Side-chain choices in a minibinder against a DUF3757 protein

The starting design is a 72-residue minibinder that lays its second helix across the strands of its target, a DUF3757 domain-containing protein from Paraburkholderia. Every structure and every effect on binding described here comes from computation, with no experiment behind it.

Target sequence: MKKSILIFHIAVSASWYASAETLERCPVISEISKEGIWYTATAVPNDAEGMWLGVAPDDDDRIKRFTSATFYPAKDSDSGPPALVNCSYELRNGRHADLRFVPRPPRPTLGVDESMWRRKNGPYGRSYYECTAVAGSGCSFYLARRSNKP

Starting design: MIEIELTNEELIEVLREILKYFEENGVPPIAKVNHKIVTALLRSAENGIEFDAKLIIDDDGVLYIEFKIKRR

Co-folded model of the target and the binder:
Amino acid sequence: MKKSILIFHIAVSASWYASAETLERCPVISEISKEGIWYTATAVPNDAEGMWLGVAPDDDDRIKRFTSATFYPAKDSDSGPPALVNCSYELRNGRHADLRFVPRPPRPTLGVDESMWRRKNGPYGRSYYECTAVAGSGCSFYLARRSNKP
Amino acid sequence: MIEIELTNEELIEVLREILKYFEENGVPPIAKVNHKIVTALLRSAENGIEFDAKLIIDDDGVLYIEFKIKRR
Repeated sequence: MKKSILIFHIAVSASWYASAETLERCPVISEISKEGIWYTATAVPNDAEGMWLGVAPDDDDRIKRFTSATFYPAKDSDSGPPALVNCSYELRNGRHADLRFVPRPPRPTLGVDESMWRRKNGPYGRSYYECTAVAGSGCSFYLARRSNKP
Repeated sequence: MIEIELTNEELIEVLREILKYFEENGVPPIAKVNHKIVTALLRSAENGIEFDAKLIIDDDGVLYIEFKIKRR
């Protein structure tokens, strides 16, 4: 009665992989911490997806308000830069701090809803998208990861 | 994915190479925030702040630097 026979199971699963998609957003002011010259926040609402990181221009800076978010889509070529999301905040001294979304590796796919974000022409012909809202919670973007095993 | 732990000296060397690249090629608007972060990180490390840092190469071959300040 002690011997367990491991049943042979051949799982020929047609693996269908749906990308796991989440909505992430710029942090609101209460979600941003300052340590020395560094502004940090965990990803919101899913803190496992990464973090936000920025540099204060001066030691005595306090964030006054969110101003905008900027999304640079990935280039089509393999040698082009990956997609980027920046959130910009006005400081009480009138200068700005930019927080960069830093995803956890491996790199996810990032995208925006074009009905919520305005396309703009950047220098050197590079298009980008801008979102303006009263608070960072109004600027959401898609984050998608492939379901990969190691 | 390949992860390589960096000493503070190795972190400084990597950051200097990145800044040299920006000096030679300019800083486009898309890289402006990263340029500020790299500059601040290099200055902190050169001033003796110690970091736990990793160089990560993901499955697409993209290089990342992951860092945390060591608490005293």

Along that helix, binder I37, A40 and L41 gather around target W38, while binder V33 and N34 meet target R100. Binder strands and loops add contacts, several with the target loop at P105 and R107. Each candidate alters the binder that is the running best, and its changes carry forward only if it takes that place.

1. Binder S44, on the second helix, only grazes target I37. What does S44E do? Result: The candidate scores above the start and becomes the running best. E44 rests against target I37 and hydrogen-bonds to target W38, probably because glutamate spans a gap that serine cannot.

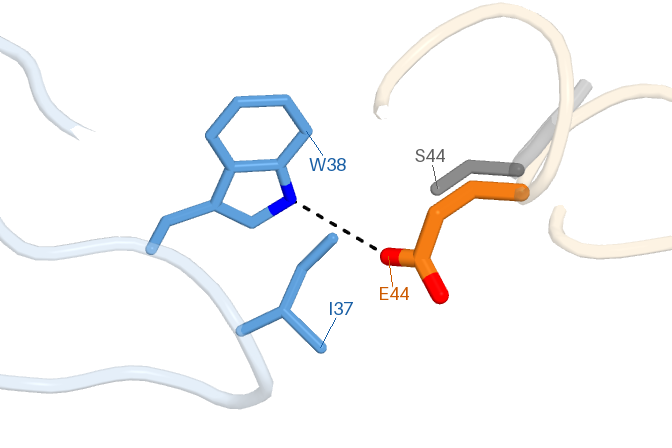
S44E beside target I37 and W38, with the old side chain gray, the new one orange and target residues blue. Throughout, dashed lines are the polar contacts of just the one model drawn; the text goes by what most predictions agree on, which may be fewer bonds.

2. One turn back, binder A40 sits against target W38 and V55. How does A40E fare? Result: It scores far below the running best, and the model cannot place it reliably. A snug, nonpolar site likely has no room for a long, charged side chain.

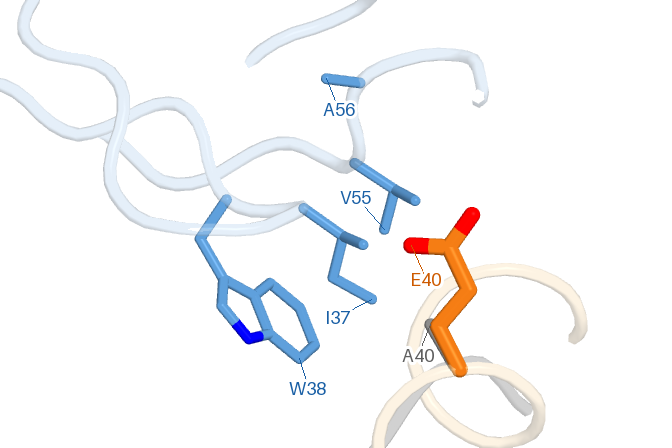
A40E overlaid on the earlier pose, near target W38 and V55.

3. In mid-helix, binder I37 touches target W38 and L53. What follows from I37V, which removes one carbon? Result: This is a far poorer predicted binder, with no dependable pose. Valine is still hydrophobic, so isoleucine's exact fit seems to matter.

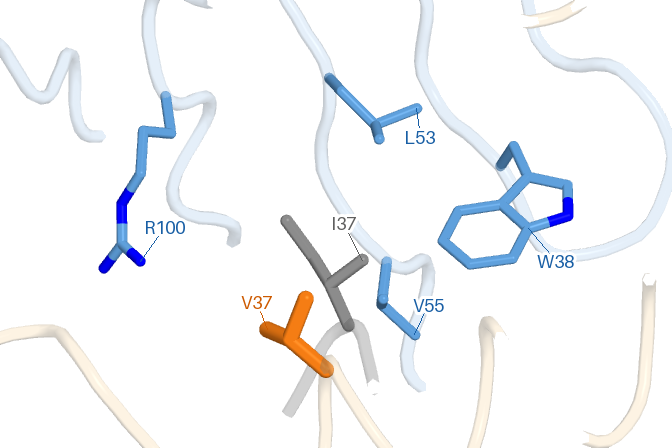
I37V among target W38, L53, V55 and R100.

4. Binder L41 leans on target W38, and binder E44 contacts target I37 and W38. What happens with L41E and E44K together? Result: The pair scores far below the running best, and its placement is uncertain. Losing either the nonpolar cover or the hydrogen-bond acceptor for that tryptophan could be responsible.

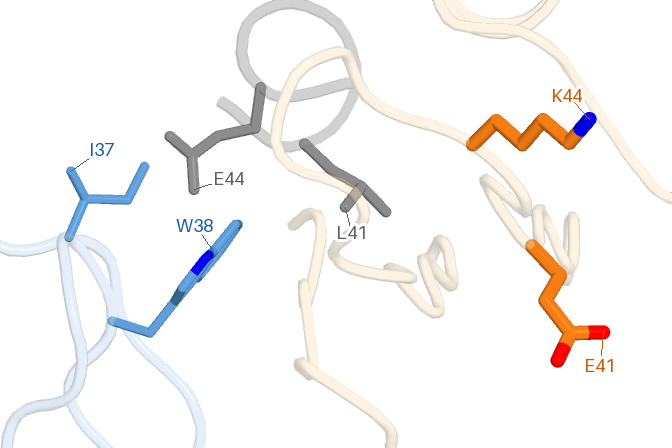
L41E and E44K overlaid on the earlier pose, beside target I37 and W38.

5. Early in the helix, binder I30 meets target Y72 and L84, while binder A40 meets target W38 and V55. What about I30M with A40N? Result: Predicted binding is far poorer, and no clear pose emerges. Crowding at position 40 would agree with A40E, though methionine may contribute.

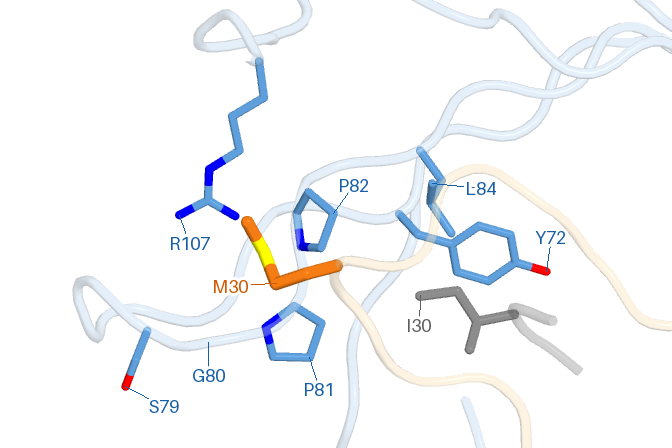
I30M overlaid on the earlier pose, near target Y72, P81 and L84.

6. On the third strand, binder F67 touches target W38 and L53. What does the added hydroxyl of F67Y do? Result: The candidate scores below the running best. Y67 keeps target L53 but loses W38, perhaps because the ring moves to accommodate its polar tip.

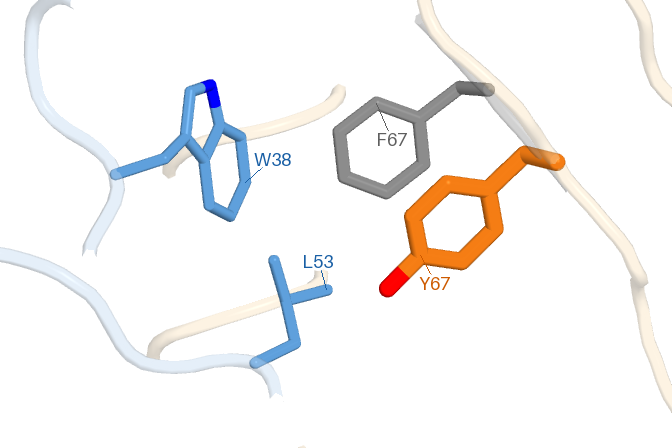
F67Y with target W38 and L53.

7. Binder N34 hydrogen-bonds from the helix to target R100. How does the similarly sized N34L compare? Result: It is a far poorer predicted binder and lacks a trustworthy pose. Leucine's side chain cannot accept a hydrogen bond, which suggests that this polar link helps seat the helix.

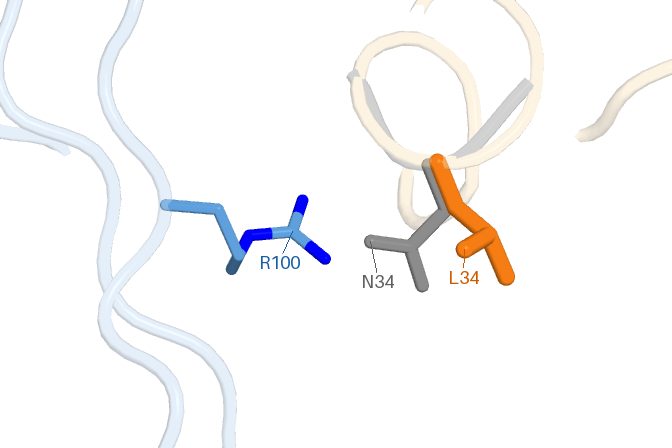
N34L overlaid on the earlier pose, beside target R100.

8. Binder I37 lies against target W38 and L53, and binder E44 bonds to that same tryptophan. Where do I37D and E44L lead? Result: The candidate scores far below the running best, with no convincing placement. Aspartate brings charge to a hydrophobic patch and leucine gives up a hydrogen bond, so either could be costly.

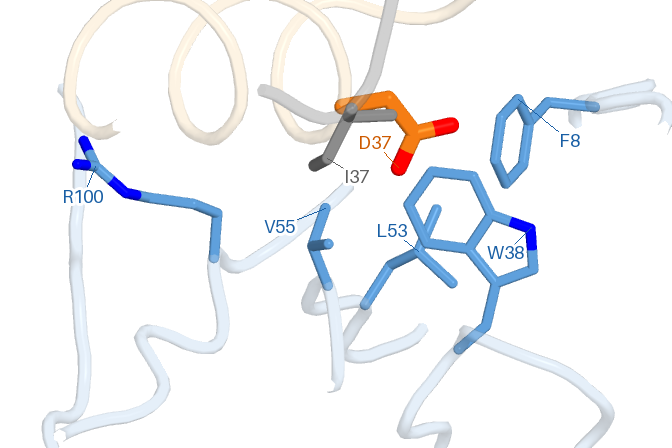
I37D among target W38, L53 and V55.

9. Binder I30 touches target Y72 and L84, while its neighbor A31 has no lasting contact. What comes of I30E with A31E? Result: This is a far better predicted binder and the new running best. E30 keeps both contacts and forms a salt bridge with target R126, while E31 brushes target P81 and L84. The pose moves, and binder R71 loses a salt bridge to target E35. The new charge pair is a plausible cause, but neither change is tested alone.

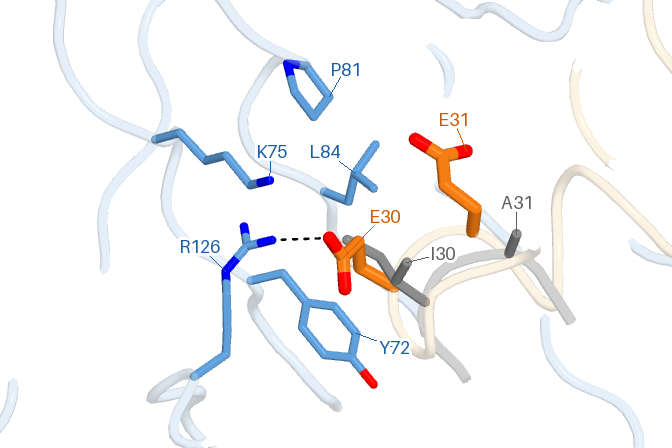
I30E and A31E near target Y72, P81, L84 and R126.

10. Binder M1, in a loop, touches target P105 and P106, and binder V33, on the helix, touches target N86, D98 and R100. What do M1E and V33R do? Result: Together they score far below the running best, leaving the pose unresolved. Arginine may crowd or repel target R100, although losing methionine could also matter.

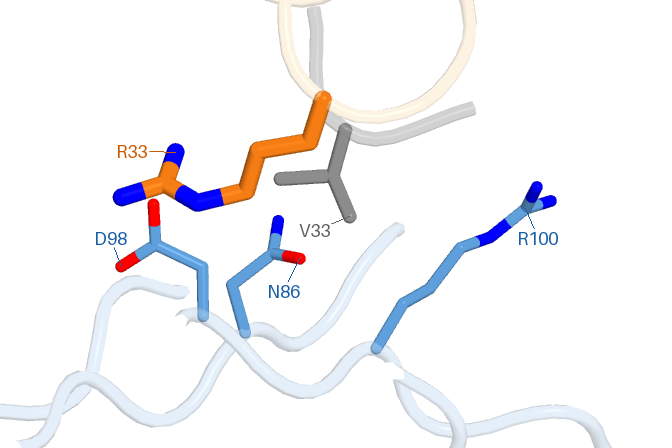
V33R beside target N86, D98 and R100.

11. Binder R71, in a loop, now has no persistent partner on the target. Does R71K matter? Result: It scores about level with the running best and is not kept. The pose shifts, but K71 is just as unengaged, probably making the two positive side chains interchangeable.

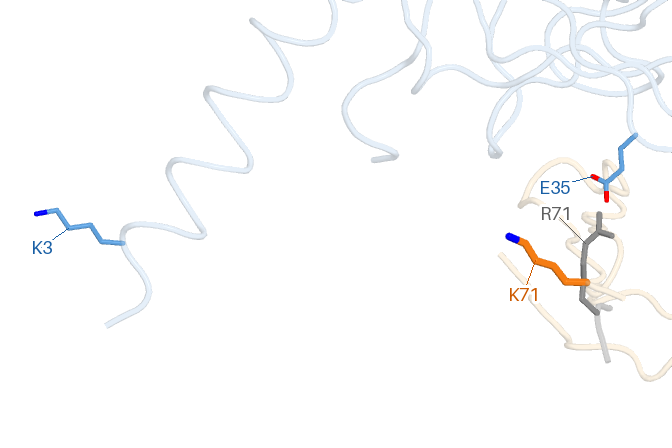
R71K with target K3 and E35.

12. Binder V33 sits among the polar target residues N86, D98 and R100. How does V33Q suit them? Result: It is a far poorer predicted binder. Q33 hydrogen-bonds to the backbone of target D98, but the binder moves, and its D58 and V62 lose contacts with the target's P106–R107 loop. The longer side chain seems to gain a local bond at the expense of distant ones.

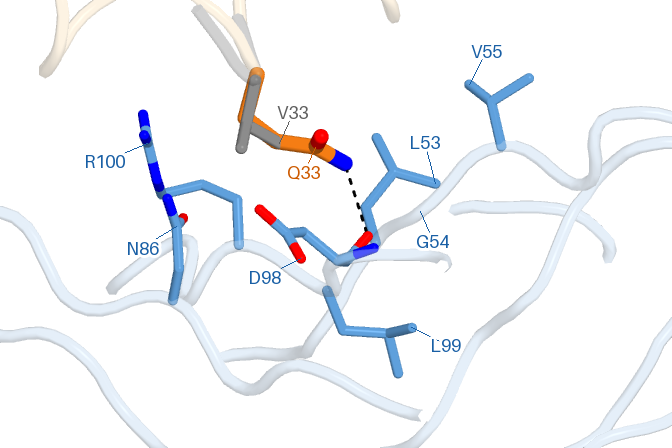
V33Q near target N86, D98 and R100.

13. What if V33Y puts a ring where valine meets those same three target residues? Result: The candidate scores far below the running best. Y33 touches target R100 and bonds to the backbone of target L53. In the altered pose, binder M1 and D58 leave target P106, and binder E30 leaves target L84. Bulk here again appears to displace the binder.

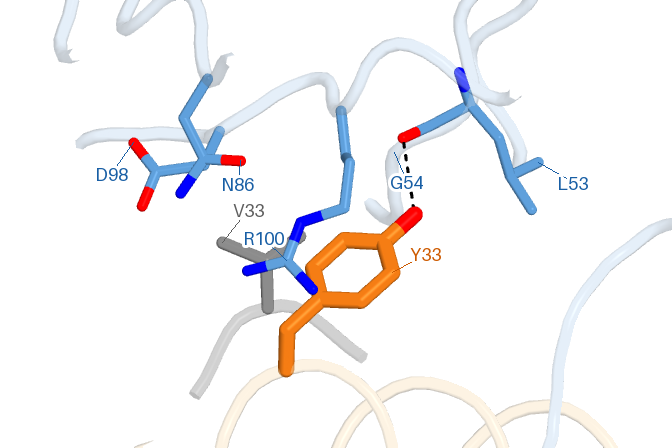
V33Y among target L53, N86, D98 and R100.

14. Binder E30 touches target Y72 and L84 and pairs with R126, while binder V33 meets target N86, D98 and R100. How do E30Y and V33L fare? Result: They make a far poorer predicted binder. Both keep their neighbors, with Y30 adding target P81 and a backbone hydrogen bond to R100, and L33 adding target L99. The missing salt bridge, the larger residue at 33, or both may outweigh those additions.

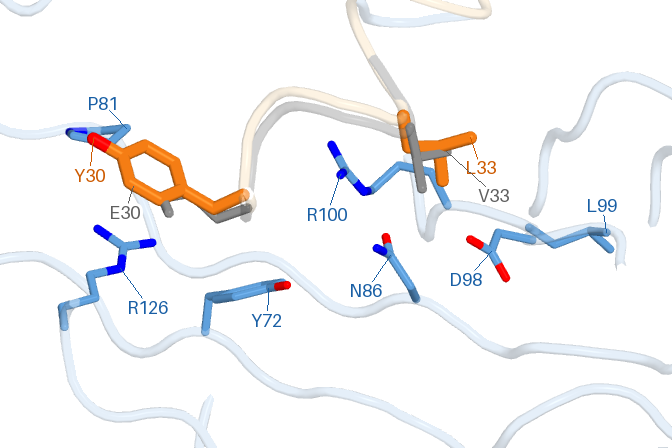
E30Y and V33L with target Y72, P81, D98, R100 and R126.

15. On the helix, binder P29 now touches target Y124, and binder I37 touches target W38, L53 and V55. What is the effect of P29W with I37Y? Result: The pair scores far below the running best. W29 reaches target Y72 and R126, while Y37 bonds to the backbone of target L53 but leaves W38. Binder E30 trades target Y72 and L84 for P81. Either large ring might be disrupting the established fit.

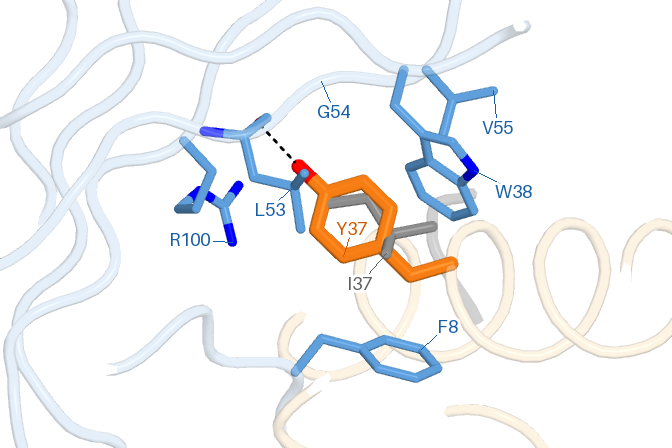
I37Y near target W38, L53, G54, V55 and R100.

16. On the second strand, binder D58 touches target P106 and hydrogen-bonds to the backbone of target R107. What does D58L bring? Result: It is a poorer predicted binder. L58 lies against target P105, which binder I56 loses, and binder Y64 gains target V102 but drops its own bond to the R107 backbone. Aspartate probably helps keep this target loop aligned.

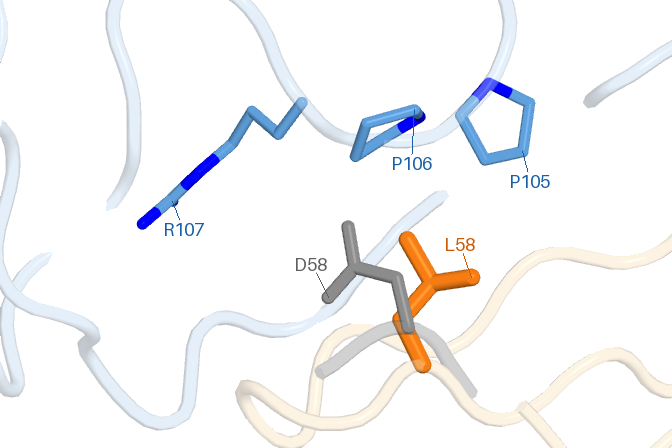
D58L beside target P105, P106 and R107.

17. Binder I69, on the third strand, makes no regular contact with the target. What happens with I69Y? Result: The candidate scores above the running best and replaces it. Y69 lies against target E35, G36 and W38 and hydrogen-bonds to W38, apparently reaching surface that isoleucine cannot.

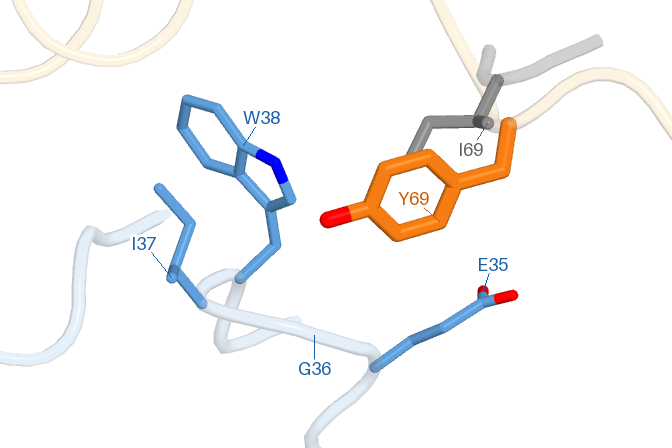
I69Y with target E35, G36 and W38.

The best design overall carries S44E, I30E, A31E and I69Y. It scores far above the start, and its interface is modelled with confidence.

Final design: MIEIELTNEELIEVLREILKYFEENGVPPEEKVNHKIVTALLREAENGIEFDAKLIIDDDGVLYIEFKYKRR

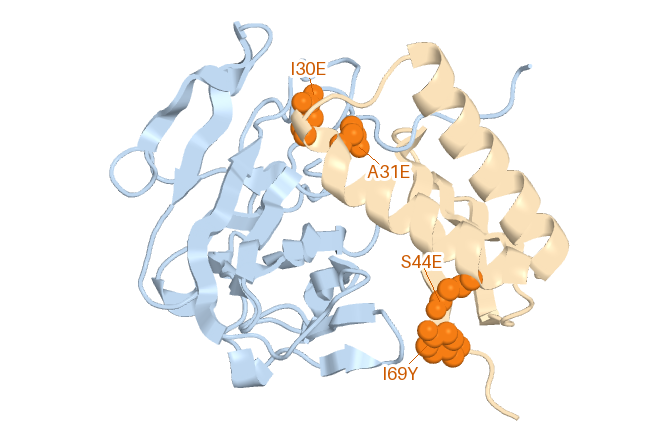
The whole final complex, with the target pale blue, the binder pale orange and side chains that differ from the start as orange spheres.

What, then, does this target want? The predictions favor surrounding target W38 and nearby L53 and V55 with closely fitted nonpolar side chains: isoleucine at binder position 37, a small alanine at 40 and phenylalanine at 67, probably with leucine at 41. At the edge of that patch, they favor glutamate at 44 and tyrosine at 69, both long enough to hydrogen-bond to the tryptophan.

Elsewhere they favor a compact valine at binder position 33, asparagine at 34 for target R100, and aspartate at 58 for the backbone of target R107. Glutamates at 30 and 31 are favored as a pair, although the salt bridge to target R126 is not among the final model's contacts. The changes they disfavor enlarge positions 33 or 40, shorten 37, add a hydroxyl at 67, or put leucine in place of the hydrogen-bonding residues at 34 and 58.